# Side-chain replacements in a minibinder against a DUF4019 protein

A site that combines an exposed strand edge, nonpolar side chains and scattered charges poses a mixed chemical problem: a binder must satisfy backbone hydrogen bonds and cover hydrophobic surface without stranding polar groups away from water. Here the site belonged to the DUF4019 domain-containing protein of Sphingomonas sp. Leaf339, and its partner was a 67-residue minibinder. All structures and effects on binding described below were predicted by computation, not measured.

Target sequence: MTVRYEVMSLAGVAALLIAGPAAAEPGQYAGALKKMLSETAAGNCPADLMGDRLLAACKEQLPRMRTALVAEGPIKTMTFATAVGQGEERIETYDVTFTKGTTAKWQIGIFQNRKFQVTYSNG

Starting binder: NMLSFVPDEIRDFMEQVSKESPEEALKKIEEKQEELEKKEEKSEDDKIFELVLKDMKHSTKEEIAAQ

Predicted structure:
């Protein structure tokens, strides 16, 4: 599936608008996202991080997800990009670069009852 | 290709809109938001979907603005 959101679209002007010092609230979920992606590449869905529905979805898609993530190689960098929502409604977006050179946006959030309810990528 | 750990309904919607131009994607996102808002009884999946749609709307608007 081709994702239509290309990296080049974020180029230019937005960099001028570092929205603020509340950017000192950088990504809160980077460690969890890294663990989820690395565990999935190893063939596991981390139940300690995933809410019941997220866990079920991970288990359903595990063979496909593992194959795709293994093909990308280990994570090289993970950079907080933006967040939408606050508290338990917050979803964070990260730019993830893999050792094979690809970059994709990954989202993680809706942290409720000490577990995440969503993790996804549109590329 | 959609790589997601979200419930099937949400994943199917994401896959549908990923095939569209950003303008069409935004339209479909807003239509889905309106549909969910009208539901009198929302499941937990519906509530999660509403939050994911807010993120998708934000991202899609950013893409349109960057054109």
């Amino acid at each position: 599936m081709t994702v239509r959101y290309e990296v080049m679209s974020l180029a230019g002007v937005a960099a001028l608008l570092i929205a603020g010092p509340a950017a000192a609230e950088p990504g809160q979920y980077a460690g969890a996202l890294k663990k989820m992606l690395s565990e999935t590449a190893a063939g596991n869905c981390p139940a300690d991080l995933m809410g019941d529905r997220l866990l079920a979805a991970c288990k359903e898609q595990l063979p496909r997800m593992r194959t795709a993530l293994v093909a990308e190689g280990p994570i090289k960098t993970m950079t907080f990009a933006t967040a939408v929502g606050q508290g338990e409604e917050r979803i964070e977006t990260y730019d993830v670069t893999f050792t094979k050179g690809t970059t994709a946006k990954w989202q993680i959030g809706i942290f409720q009852n000490r577990k995440f309810q969503v993790t996804y990528s549109n590329g | 290709n959609m790589l997601s750990f979200v419930p099937d309904e949400i994943r199917d919607f994401m896959e549908q809109v990923s095939k569209e131009s950003p303008e069409e994607a935004l339209k479909k996102i807003e239509e889905k938001q309106e549909e969910l808002e009208k539901k009198e009884e929302k499941s937990e999946d519906d509530k999660i979907f509403e939050l994911v749609l807010k993120d998708m709307k934000h991202s899609t608007k950013e893409e349109i603005a960057a054109q």

In the starting model, a short binder strand, residues 3 to 5, paired with the target backbone at T119 and S121, while the binder's first and third helices supplied further contacts. Each mutant was made from, and compared with, the best design so far, called the template.

## 1. M14W

M14, in the binder's first helix, rested against target Y120. Its replacement by tryptophan was predicted to impair binding, and the template was kept. W14 touched target N122 instead, which suggested that the rigid indole could not occupy the methionine's place beside the tyrosine.

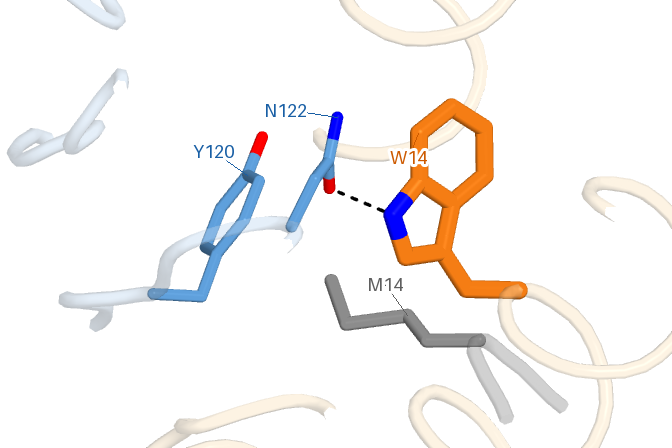
M14W, with the old side chain in gray, the new one in orange, and target Y120 and N122 in blue. Here and below, any dashes link polar atoms that lie close in one sampled model; the text goes by what most predictions agree on, which may be fewer bonds.

## 2. F5M and P7A

This mutant put methionine in place of the strand residue F5, which lay among target T40, M50, L54, C58, M65 and T119, and alanine in place of the loop residue P7, which grazed target R53 and A57. It was predicted to bind more tightly and became the template.

M5 kept the backbone hydrogen bond to T119 and the same neighbors except T40. A7 made no lasting contact, and binder I48 left target Q117. A flexible side chain may have suited the pocket, or removing proline may have relaxed the loop; the effects could not be separated.

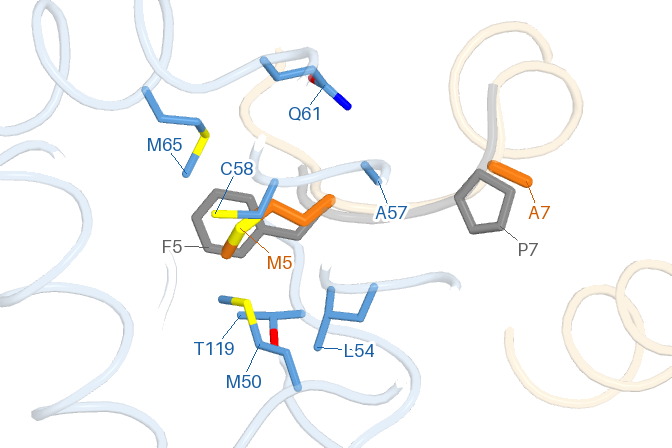
F5M and P7A, with target M50, L54, C58, M65 and T119.

## 3. M5E and D45Q

Glutamate replaced binder M5 in its largely nonpolar pocket, while glutamine replaced D45, a third-helix residue salt-bridged to target R53. Weaker binding was predicted, and neither replacement was retained.

E5 hydrogen-bonded to target T40 but lost M50 and L54. Q45 held target R53 through a hydrogen bond, and binder I48 gained target I110. Burying a carboxylate and giving up an ion pair were both plausible costs.

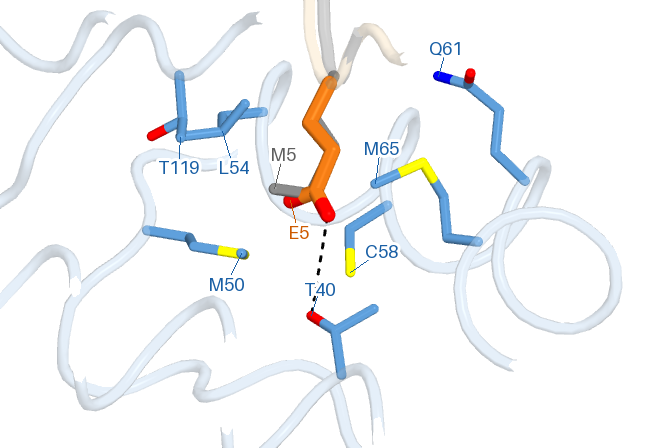
M5E among target T40, M50, L54, C58 and M65.

## 4. H58I

Binder H58, in the third helix, lay against target V84. Isoleucine here was predicted to impair binding and was not adopted. I58 still touched V84, and binder E15 gained a salt bridge to target R64, so the contacts did not explain the result.

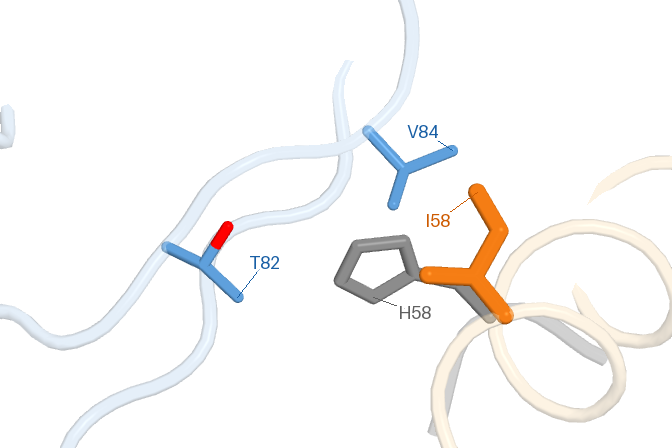
H58I beside target T82 and V84.

## 5. D55S

Serine was substituted for binder D55, which touched target I91 and hydrogen-bonded to target Y120 from the third helix. The mutant was predicted to bind more weakly, so the template stood. S55 preserved the I91 contact but lost the hydrogen bond, probably because it was too short to reach the tyrosine.

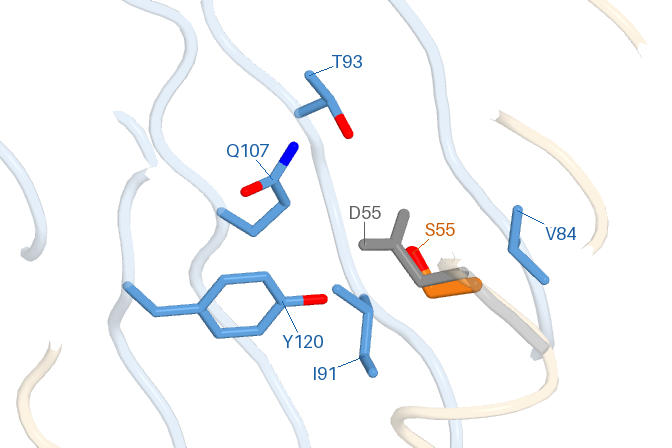
D55S with target V84, I91, Q107 and Y120.

## 6. L51K

L51, also in the binder's third helix, leaned on target E89 and I110. Lysine in its place was predicted to impair binding severely and was discarded.

K51 had the same neighbors, while binder I48 regained target Q117 and binder K54 formed a salt bridge with E89. These gains gave no sign of the loss. One possible cause was the cost of removing water from a charged amine near the nonpolar I110.

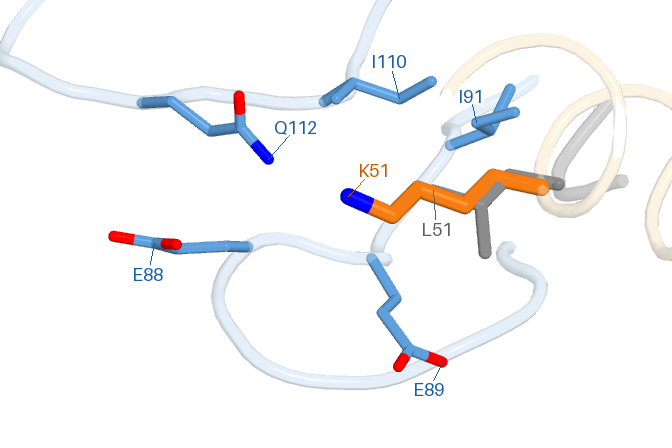
L51K with target E88, E89, I91, I110 and Q112.

## 7. L3M

The binder's strand residue L3, in contact with target M65, A68 and W106, was changed to methionine. Predicted binding was essentially unchanged, and leucine stayed. M3 retained W106 and the backbone hydrogen bond to target S121 but lost M65 and A68, suggesting some latitude in side-chain packing here.

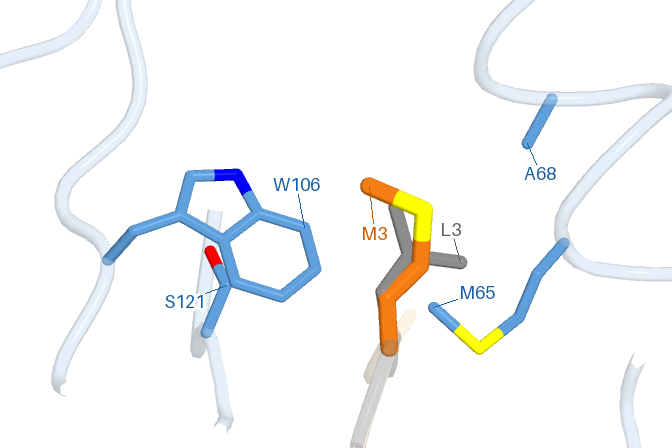
L3M with target M65, A68, W106 and S121.

## 8. L51P

Proline was next placed at binder position 51, where leucine met target E89 and I110. The mutant was predicted to bind about as well as the template, which was kept.

P51 touched the same residues. Elsewhere, binder I48 gained target I110 and Q117, binder K54 paired with E89, and binder V6 lost target Y120. Proline usually strains a helix, but its tolerance here fitted the idea that lysine's charge had mattered more than the loss of leucine's shape.

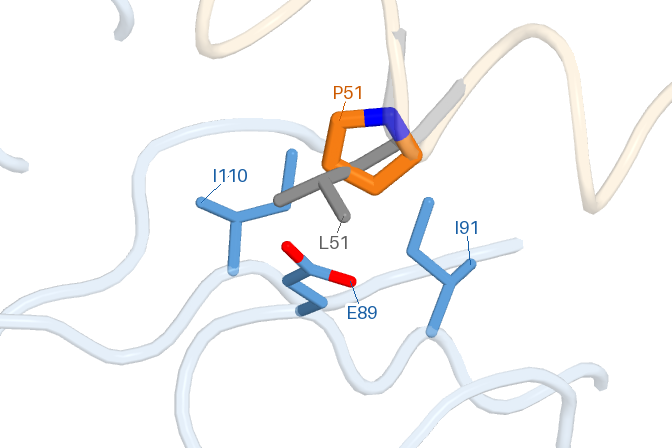
L51P, with the old binder laid onto the new pose, near target E89, I91 and I110.

## 9. M5W and D55L

Tryptophan replaced binder M5, which sat among target M50, L54, C58, M65 and T119, and leucine replaced binder D55, the hydrogen-bond partner of target Y120. This mutant was predicted to bind far more weakly and was set aside.

W5 additionally reached target M36, T40 and A57, and L55 touched target V84, I91 and Q107 but could not hydrogen-bond to Y120. Binder I48 gained target I110, whereas binder L3 and R11 lost target A68 and Q61, respectively. Crowding of the pocket, the missing hydrogen bond, or both may have been responsible.

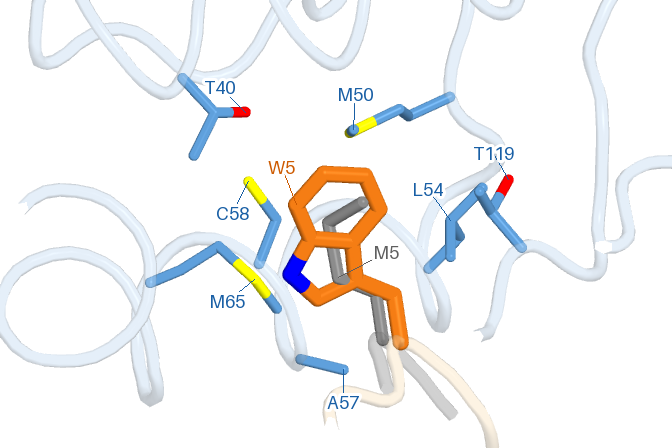
M5W among target T40, M50, L54, A57, C58 and M65.

## 10. D55Q

Binder D55, with its contacts to target I91 and Y120, was changed to glutamine. The replacement was predicted to improve binding and entered the template. Q55 kept I91 and the hydrogen bond to Y120, and also lay against target V84, Q107 and Y120 itself. Its longer, neutral side chain apparently combined wider packing with the polar link that serine and leucine had lacked.

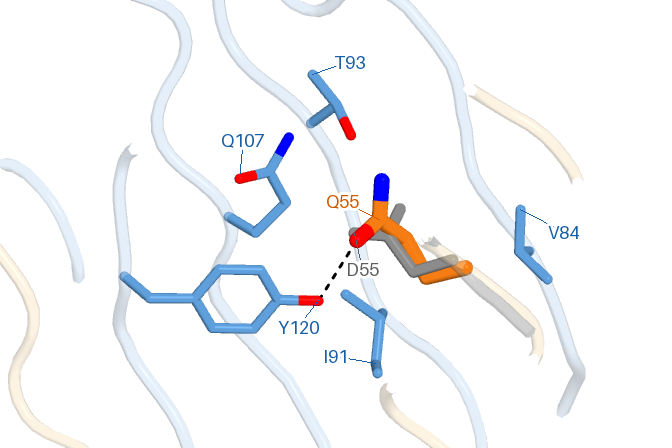
D55Q with target V84, I91, Q107 and Y120.

## 11. L3Y

Tyrosine took the place of binder L3 against target M65, A68 and W106. Little change in binding was predicted, and the template remained. Y3 preserved those contacts and the backbone pairing, rested on target S121 and hydrogen-bonded to target E72. The new bond may merely have repaid the cost of displacing water.

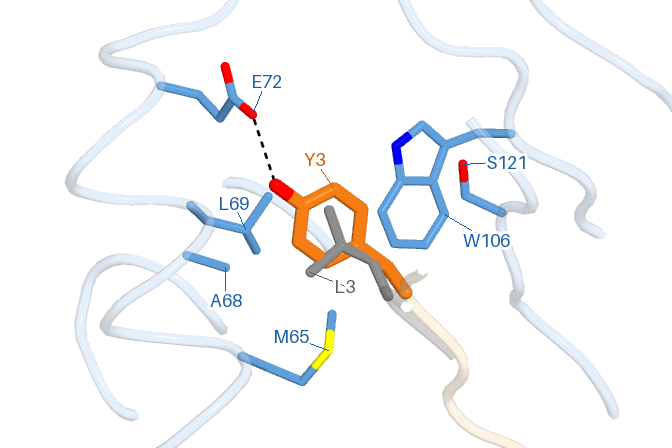
L3Y with target M65, A68, E72, W106 and S121.

## 12. H58F

Binder H58, the neighbor of target V84, was replaced by phenylalanine. The predicted effect on binding was negligible, so histidine was retained. F58 touched target T82 as well as V84. Taken with the isoleucine mutant, this hinted that a flat ring suited the position better than a β-branched side chain.

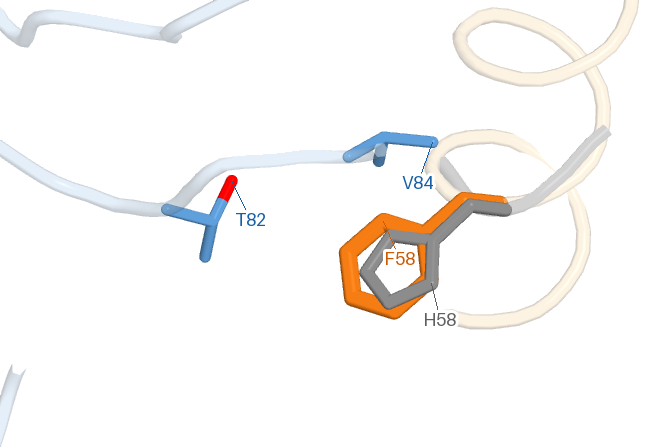
H58F beside target T82 and V84.

## 13. M5I

In the current template, binder M5 contacted target M50, C58, M65 and T119. Isoleucine left predicted binding about the same and was not carried forward. I5 kept the backbone bond and lay against target L54, A57, C58 and M65, while binder M2 gained a backbone hydrogen bond to target R64. The pocket seemed to accept medium-sized nonpolar residues of different shapes.

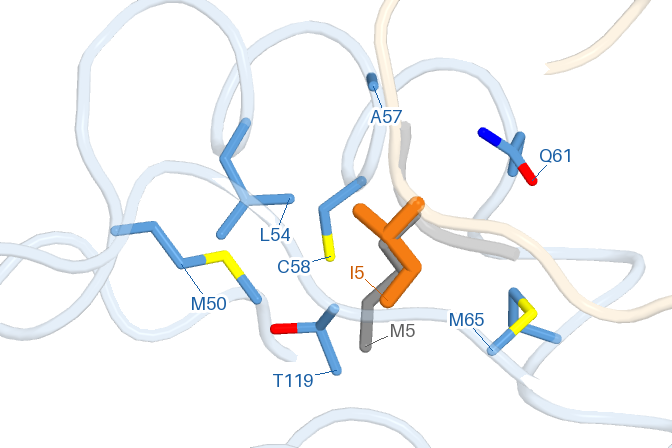
M5I among target M50, L54, A57, C58, M65 and T119.

## 14. D8E

D8, in the binder's first helix, sat near the like charge of target E60 and was lengthened to glutamate. The mutant was predicted to bind much like the template and did not displace it. E8 had no persistent target contact, so any repulsion relieved was probably minor.

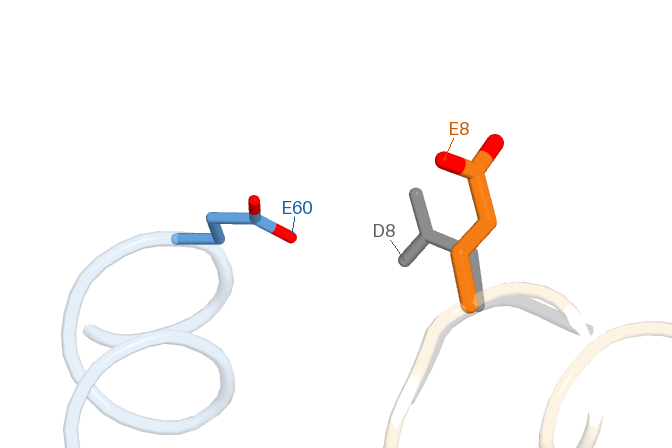
D8E and target E60.

## 15. S4A

Alanine replaced S4, the middle residue of the binder strand, which made a backbone hydrogen bond to target Q61. Tighter binding was predicted, and this mutant became the template. A4 only brushed target Q61, T119 and Y120, and binder V6 lost its contact with Y120. The contacts thus offered no explanation, although a methyl group may have been cheaper to shield from water than a hydroxyl.

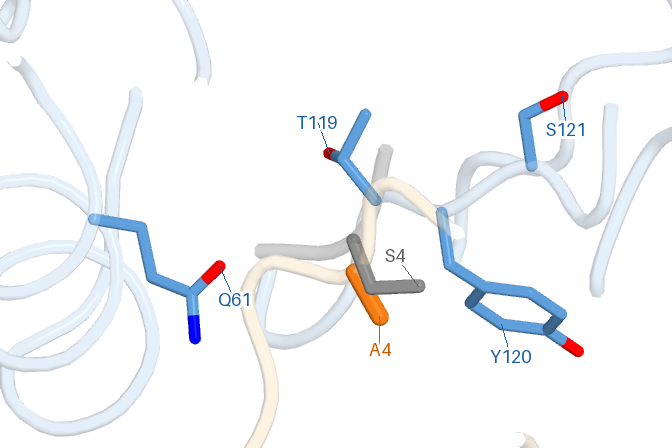
S4A with target Q61, T119, Y120 and S121.

## 16. D12E and K54A

Binder D12, which had no regular partner on the target, became glutamate, and binder K54, which skimmed target V84 and E89, became alanine. Together they made no appreciable difference to predicted binding, and neither was kept. E12 remained unengaged and A54 only grazed V84, consistent with peripheral roles.

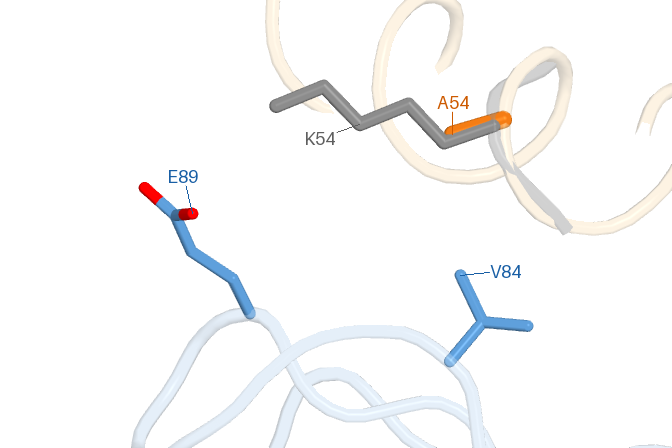
K54A with target V84 and E89.

## 17. N1H and D8S

Histidine replaced binder N1, in glancing contact with target S121, N122 and G123, and serine replaced binder D8 near target E60. Predicted binding held level, leaving the template in place. H1 brushed N122 and G123, and S8 had no stable contact. Binder M5 gained target A57 and binder R11 formed a salt bridge with E60, but surrounding water may have blunted the value of that ion pair.

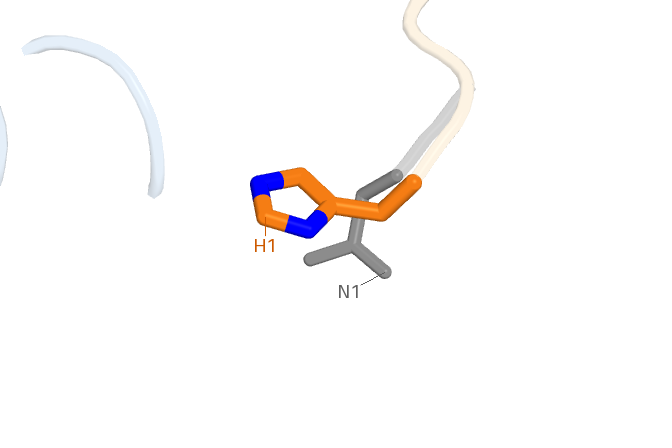
N1H, with no target residue close enough to be drawn.

## The final design and the preferences of the site

The best design was mutant 15, which carried S4A, F5M, P7A and D55Q. It was predicted to bind far more tightly than the starting binder, and its interface was modelled with confidence.

Final binder: NMLAMVADEIRDFMEQVSKESPEEALKKIEEKQEELEKKEEKSEDDKIFELVLKQMKHSTKEEIAAQ

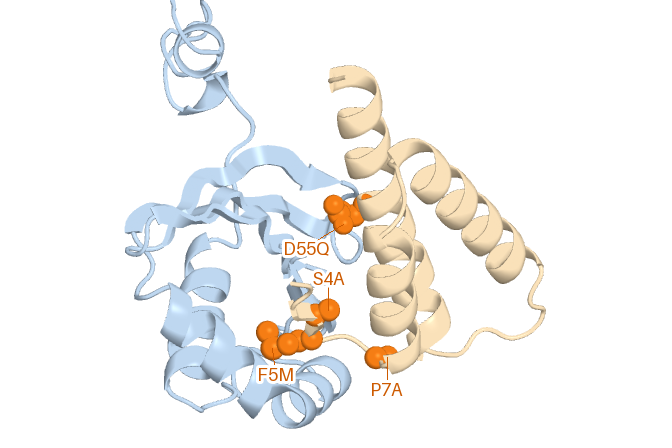
The final complex, with the target in pale blue, the binder in pale orange, and side chains that differ from the start as orange spheres.

The predictions favored a binder whose short strand paired with target T119 and S121. Along that strand, position 3 accepted leucine, methionine or tyrosine against target W106, and position 4 preferred alanine to serine. Position 5 suited a medium-sized nonpolar residue, methionine or isoleucine, against target C58 and M65. Methionine was adopted together with alanine at position 7, so neither could claim that gain alone.

On the binder's third helix, the predictions favored glutamine at position 55, able both to pack and to hydrogen-bond to target Y120, an uncharged residue at 51 against target I110, and a ring at 58 beside target V84. Binder M14 against target Y120 and the salt bridges from binder D45 and E15 to target R53 and R64 also supported the modelled interface.

The replacements to avoid, by these predictions, were lysine at 51, serine at 55, isoleucine at 58 and tryptophan at 14, along with the pairs M5E with D45Q and M5W with D55L. Extra contacts alone were a poor guide; the site appeared to favor side chains matched to their surroundings in size and polarity.